Student: The target is the relaxase TraI, a conjugative transfer protein from Gammaproteobacteria, or possibly one domain of it: MQRQQMVNFVKDLPILLTDGDYPDVDHSADGIRVTIQTLRQVANAHGIPAGQLLRGISASDECQFDEGETVLFTAHAKR

The starting binder is a nanobody: EVQLVESGGGLVQAGGSLRLSCVASGIIPDDYILAWYRQPPGNERDWVATIAGGRIRYADSVKGRFTVSRDNAKNTLYLQMNSLEPEDTATYYCWDIEDDIWGQGTLVTVSS

Where do they meet?

Tutor: The site spans the target's helical I36, R40 and G51 to A59, the strand from C63 to E67, and the adjoining loops. Numbering is sequential along each chain, with no antibody scheme, and both chains have an R55. Every structure and outcome here is computed, and no binding has been measured. Each candidate is compared with the reference, the best design so far.

Student: Would A52S, in the binder's CDR2, be a gain or a loss?

Tutor: A predicted gain, so it becomes the reference. Alanine and serine both only graze the target's S58. Serine adds a hydroxyl beside a polar residue, but the contacts show no clear cause.

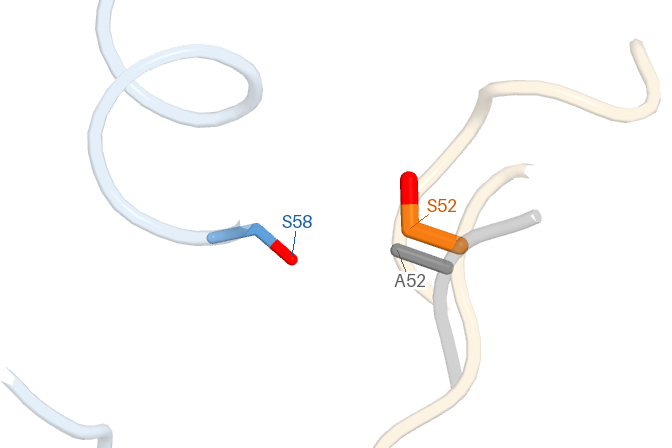
A52S near the target's S58, with the old side chain gray, the new one orange and target residues blue. Here and below, any dashes link polar atoms that lie close in one sampled model; the description keeps to bonds found in a majority of the models.

Student: Imagine the reference with D100N in CDR3. How would its affinity compare?

Tutor: Much lower, by prediction. D100 packs against the target's R40 and forms a salt bridge with it, whereas the candidate has no reliable placement. Asparagine is about the same size but neutral, so the charge probably matters.

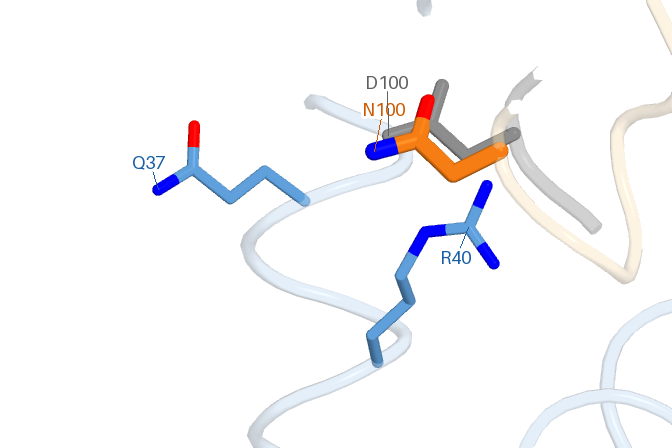
D100N with the target's Q37 and R40.

Student: Where does R57N+E98D stand?

Tutor: Behind the reference in predicted binding. In CDR2, R57 hydrogen-bonds to the target's backbone at S60 and C63 and rests against Q64; the shorter asparagine just brushes S58. In CDR3, D98 keeps the salt bridge to the target's R55 but loses glutamate's packing there and on G51. Either loss could contribute.

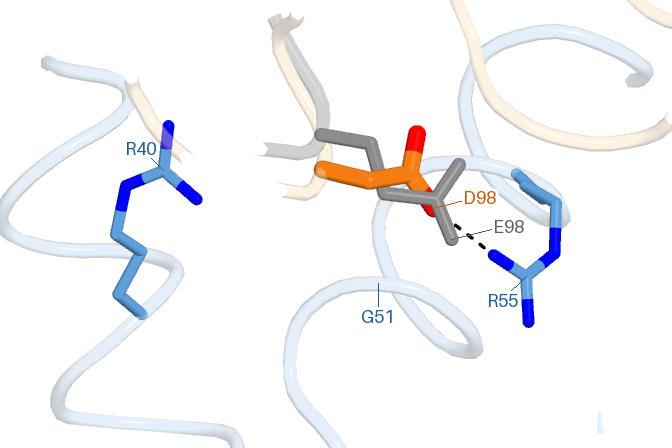
E98D with the target's R40, G51 and R55.

Student: Is S52F+E98R a gain or a loss?

Tutor: A large predicted loss, with no dependable model of the complex. Arginine puts a positive charge where E98 pairs with the target's R55, and phenylalanine adds bulk near its S58. Repulsion and crowding are both plausible.

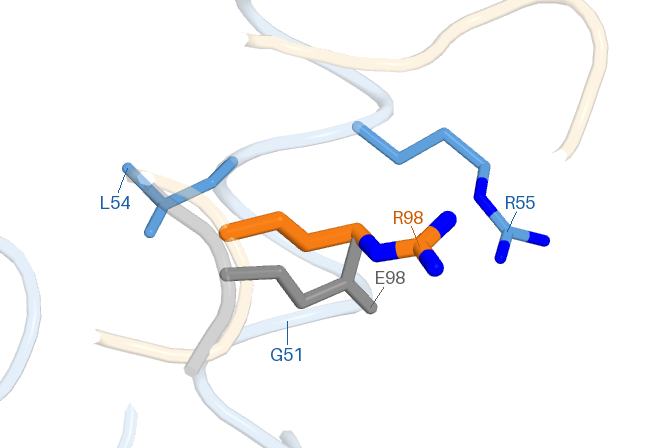
E98R with the target's G51, L54 and R55.

Student: Suppose CDR3 carries I97L+D100E. How does affinity compare?

Tutor: It is predicted to be much lower. I97 packs on the target's I36 and F65, its backbone hydrogen-bonds to R40, and D100 pairs with that arginine. The candidate finds no convincing pose. Hydrophobicity and charge are preserved, so shape or length seems to matter at one or both positions.

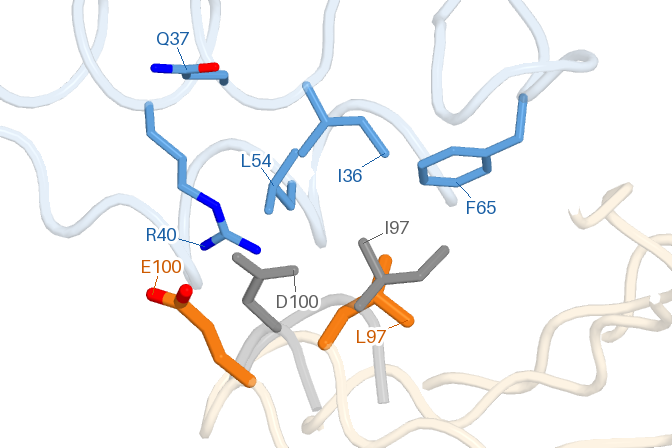
I97L+D100E with the target's I36, Q37, R40, L54 and F65.

Student: Where does I28L+I33N, in CDR1, stand?

Tutor: Ahead in predicted binding, and both substitutions carry forward. Position 28 makes no lasting contact either way. I33 packs on the target's L54, R55, S58 and F65, while N33 keeps the R55 contact and hydrogen-bonds to S58.

Elsewhere, the binder's framework R45 gains packing and a backbone hydrogen bond with the target's E69, and D46 bonds to the backbone of G68. The binder's D31, T50 and W95 lose packing on the target's R55, F65 and E69, respectively. A polar partner may suit S58, but neither substitution is isolated.

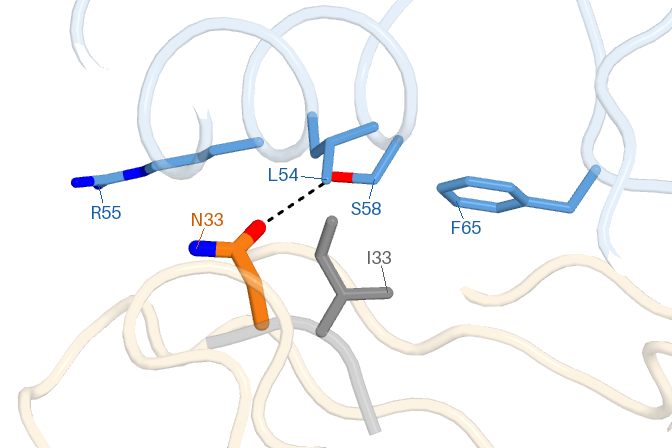
I33N with the target's L54, R55, S58 and F65.

Student: Would E98H be a gain or a loss?

Tutor: A large loss in the prediction. E98 lies against the target's G51 and forms a salt bridge with its R55; with histidine, the binder cannot be placed reliably. A mostly neutral ring presumably cannot replace the carboxylate.

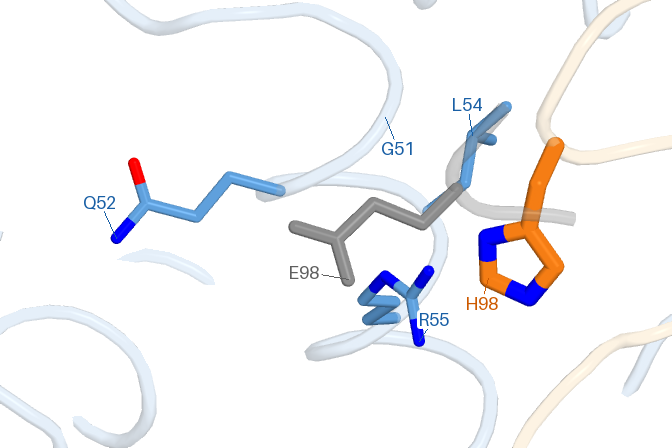
E98H with the target's G51, Q52, L54 and R55.

Student: Imagine E98N instead. How would affinity compare?

Tutor: Much lower, as modelled. The salt bridge disappears, and N98 only skims the target's R40, G51, L54 and R55. The binder shifts: its R45 lets go of E69, D31 packs on the target's R55, and N33 leaves that arginine for F65 and the backbone of L54. Polarity without charge appears insufficient.

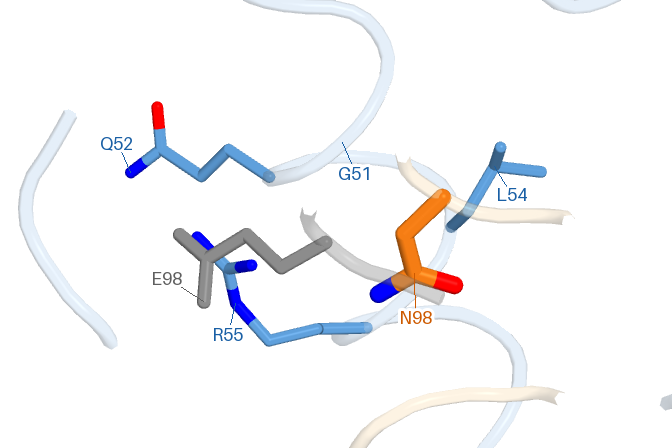
E98N with the target's G51, Q52, L54 and R55.

Student: And where does E98D stand on its own?

Tutor: About level in predicted binding, so the reference keeps E98. Aspartate retains the G51 packing and the salt bridge to the target's R55. The pose shifts here too, with the same changes at the binder's N33 and R45, while Y32 comes against the target's R55. The contrast with asparagine suggests that charge matters more than length. It also points to R57N in the earlier pair, though that reference was different.

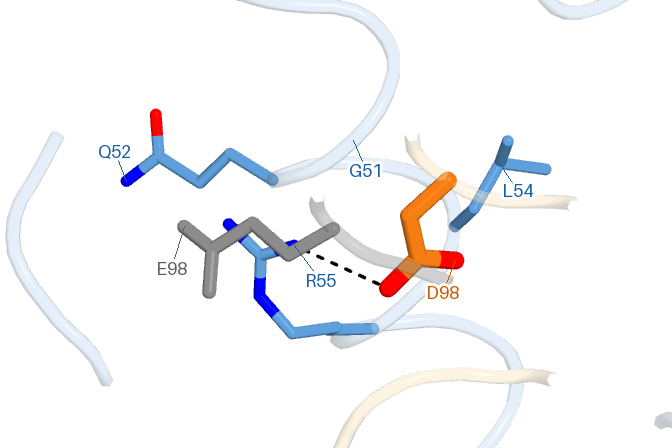
E98D with the target's G51, Q52, L54 and R55.

Student: Is I97E+D100G a gain or a loss?

Tutor: A large predicted loss, leaving no trustworthy pose. I97 now rests on the target's L54 and F65, hydrophobic surroundings that should suit glutamate poorly. Glycine also removes the salt bridge to R40, so either substitution could be responsible.

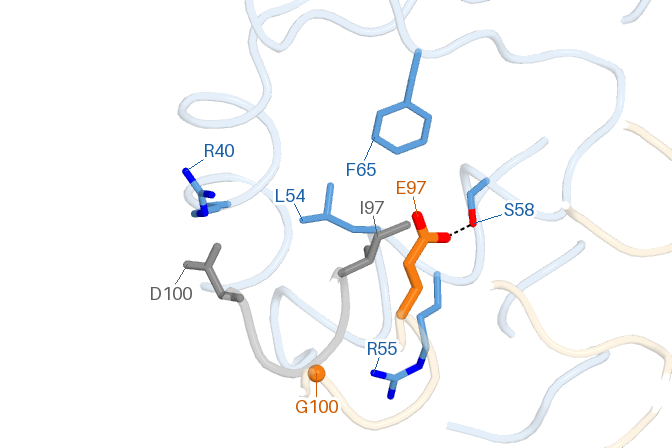
I97E+D100G with the target's R40, L54, R55, S58 and F65.

Student: Picture the reference with D31E+R57G. How does affinity compare?

Tutor: The expected affinity is much lower. In this reference, D31 forms a salt bridge with the target's R55, and R57 hydrogen-bonds to its backbone at S58, S60 and C63. Neither replacement holds a steady contact, and the binder's R45 loses its backbone bond to E69. Glycine has no side chain to reach that loop, and glutamate's extra length may misplace its charge.

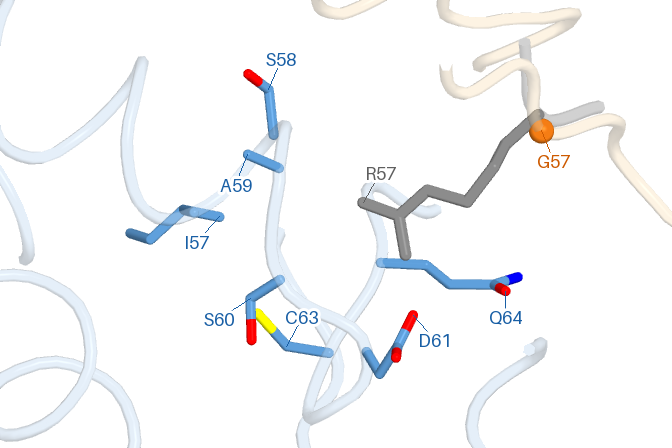
R57G with the target's I57 to D61, C63 and Q64.

Student: Where does N33L+T50S stand?

Tutor: Behind, by prediction. Leucine gives up N33's hydrogen bond to S58 and packing on the target's R55, lying instead against L54, S58 and F65. CDR2 position 50 only grazes S58 and F65 either way. The binder's D31 salt bridge and R45 contacts with E69 vanish, despite new contacts from its R55 to A59 and from I97 and D100 to R40. This fits a preference for asparagine at 33 without proving it.

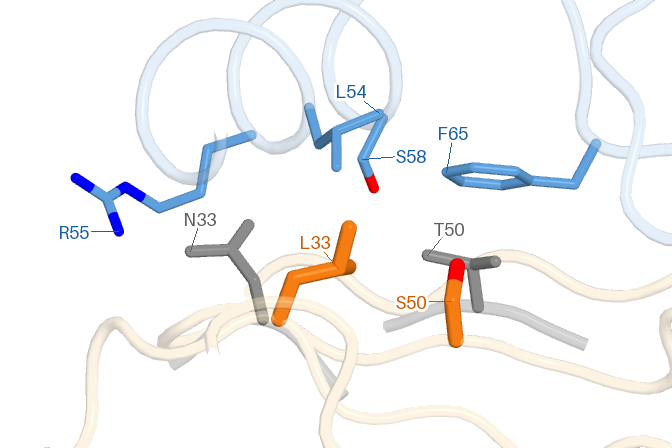
N33L+T50S with the target's L54, R55, S58 and F65.

Student: Would D31S+D100S be a gain or a loss?

Tutor: A large computed loss, with no reliable placement. The aspartates pair with the target's R55 and R40, respectively, and neutral serines cannot form those salt bridges. Given D100N, position 100 alone might account for it.

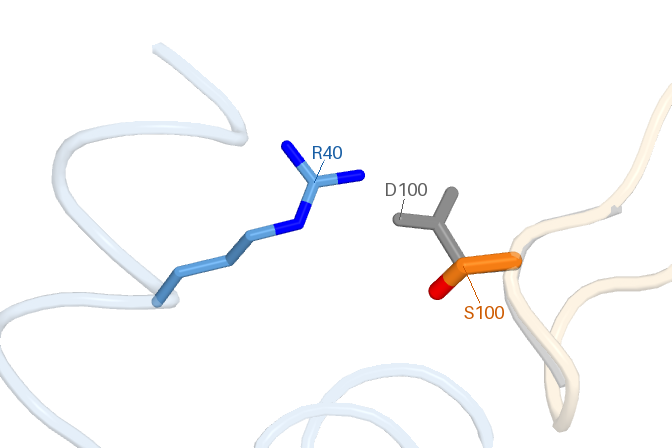
D100S, laid onto the earlier design's pose, with the target's R40.

Student: Imagine W95I+E98N. How would affinity compare?

Tutor: Much lower in the prediction, and the pose is uncertain. In CDR3, W95 covers the target's I36, L54 and F65, and isoleucine offers less surface. But E98N, which removes a salt bridge to the target's R55, is already very costly alone, so this says little about W95.

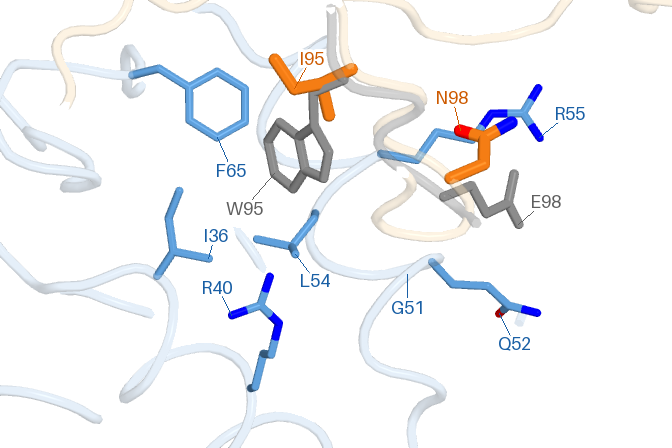
W95I+E98N, laid onto the earlier design's pose, with the target's I36, R40, G51, Q52, L54, R55 and F65.

Student: Where does N33R+T50E stand?

Tutor: Far behind in predicted binding, without a convincing pose. Arginine replaces the hydrogen-bond partner of S58 with a long positive side chain beside the target's R55. Glutamate brings charge near F65, which T50 only brushes. Both could be unfavorable.

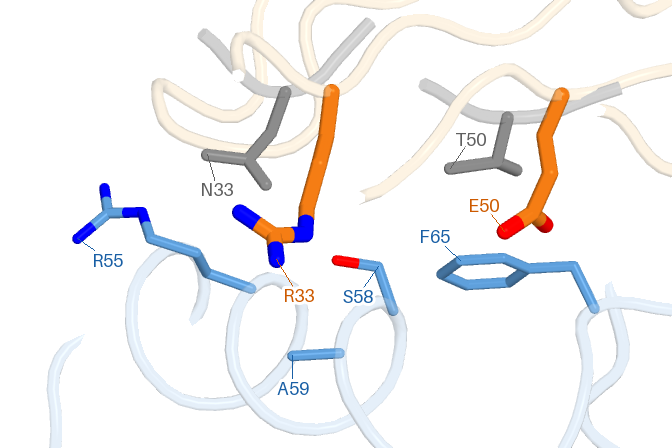
N33R+T50E with the target's R55, S58, A59 and F65.

Student: Is R55L, in the binder's CDR2, a gain or a loss?

Tutor: A predicted loss. The binder's R55 forms a salt bridge with the target's D61, whereas leucine makes only slight contact with A59. That acidic loop residue seems to want a positive partner.

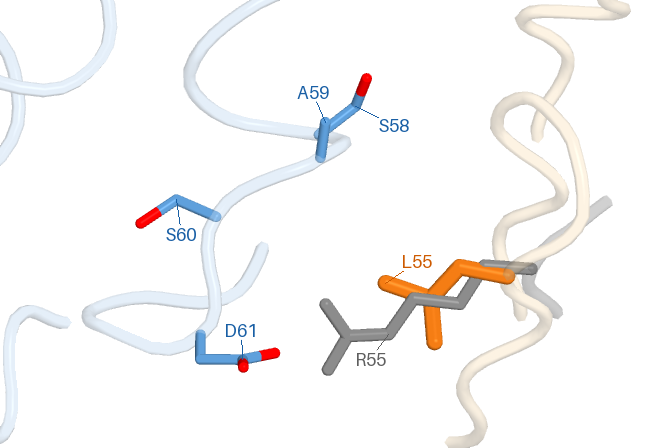
The binder's R55L with the target's S58, A59, S60 and D61.

Student: Suppose the binder carries R57N+D100M. How does affinity compare?

Tutor: It is predicted to be much lower, with no dependable pose. Asparagine is probably too short for R57's bonds to the target's backbone at S58, S60 and C63, and methionine has no charge to offer R40. Their effects cannot be separated.

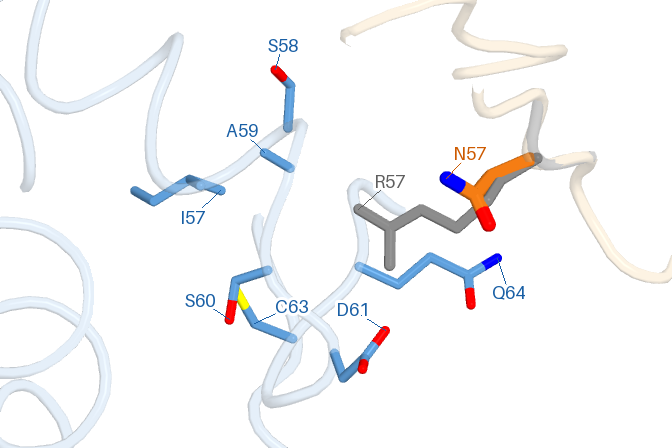
R57N, laid onto the earlier design's pose, with the target's I57 to D61, C63 and Q64.

Student: Where does the binder's R55Y stand?

Tutor: Far behind, as modelled. Like leucine, tyrosine cannot form the salt bridge to the target's D61, and here no reliable pose emerges. Its ring may be harder to accommodate, but the contacts do not explain the larger drop.

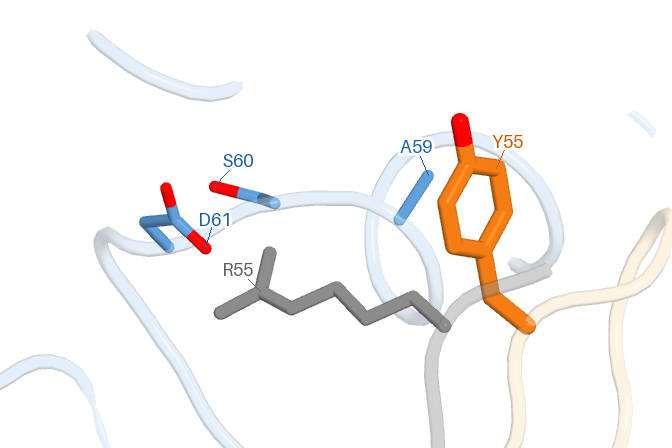
The binder's R55Y with the target's A59, S60 and D61.

Student: Would D31N+Y32W, in CDR1, be a gain or a loss?

Tutor: A predicted gain, and it becomes the reference. D31's salt bridge to the target's R55 gives way to a hydrogen bond from N31's backbone. Y32 has no steady contact, while W32 lightly touches that arginine. The charge at 31 appears dispensable in this pair, though neither substitution can take the credit alone.

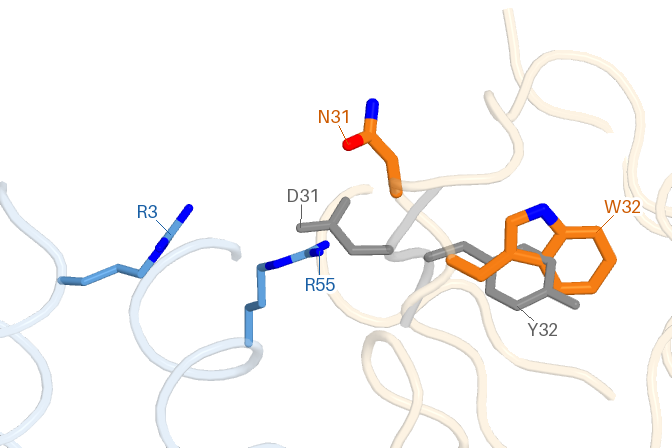
D31N+Y32W with the target's R3 and R55.

Student: Which design is best overall?

Tutor: That last candidate, carrying I28L+D31N+Y32W+I33N+A52S: EVQLVESGGGLVQAGGSLRLSCVASGILPDNWNLAWYRQPPGNERDWVATISGGRIRYADSVKGRFTVSRDNAKNTLYLQMNSLEPEDTATYYCWDIEDDIWGQGTLVTVSS

Its predicted binding is far better than the start's, with moderate confidence in the interface. In this model, S52 also hydrogen-bonds to the target's S58.

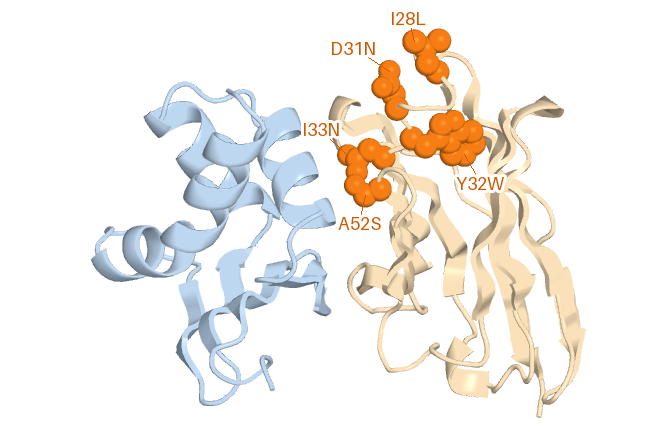
The final complex, with the target pale blue, the binder pale orange and side chains that differ from the start as orange spheres.

Student: What does this target want from a binder?

Tutor: The predictions most clearly favor matching charges: aspartate at binder position 100 for the target's R40, glutamate or aspartate at 98 for its R55, and arginine at 55 for its D61. They also favor a long hydrogen-bond donor, R57, for the target's backbone at S58, S60 and C63, although it changes only alongside other substitutions.

The best model covers the target's hydrophobic I36, L54 and F65 with W95 and I97, and meets S58 with the small polar N33 and S52. The framework completes the interface, with W47 on the target's F65 and D66, and Y37 and R45 on its E69.

The predictions argue against neutralizing binder positions 55, 98 or 100. Less certainly, since the evidence comes from paired substitutions, they discourage shortening R57, putting charge at 33, 50 or 97, and adding bulk at 52.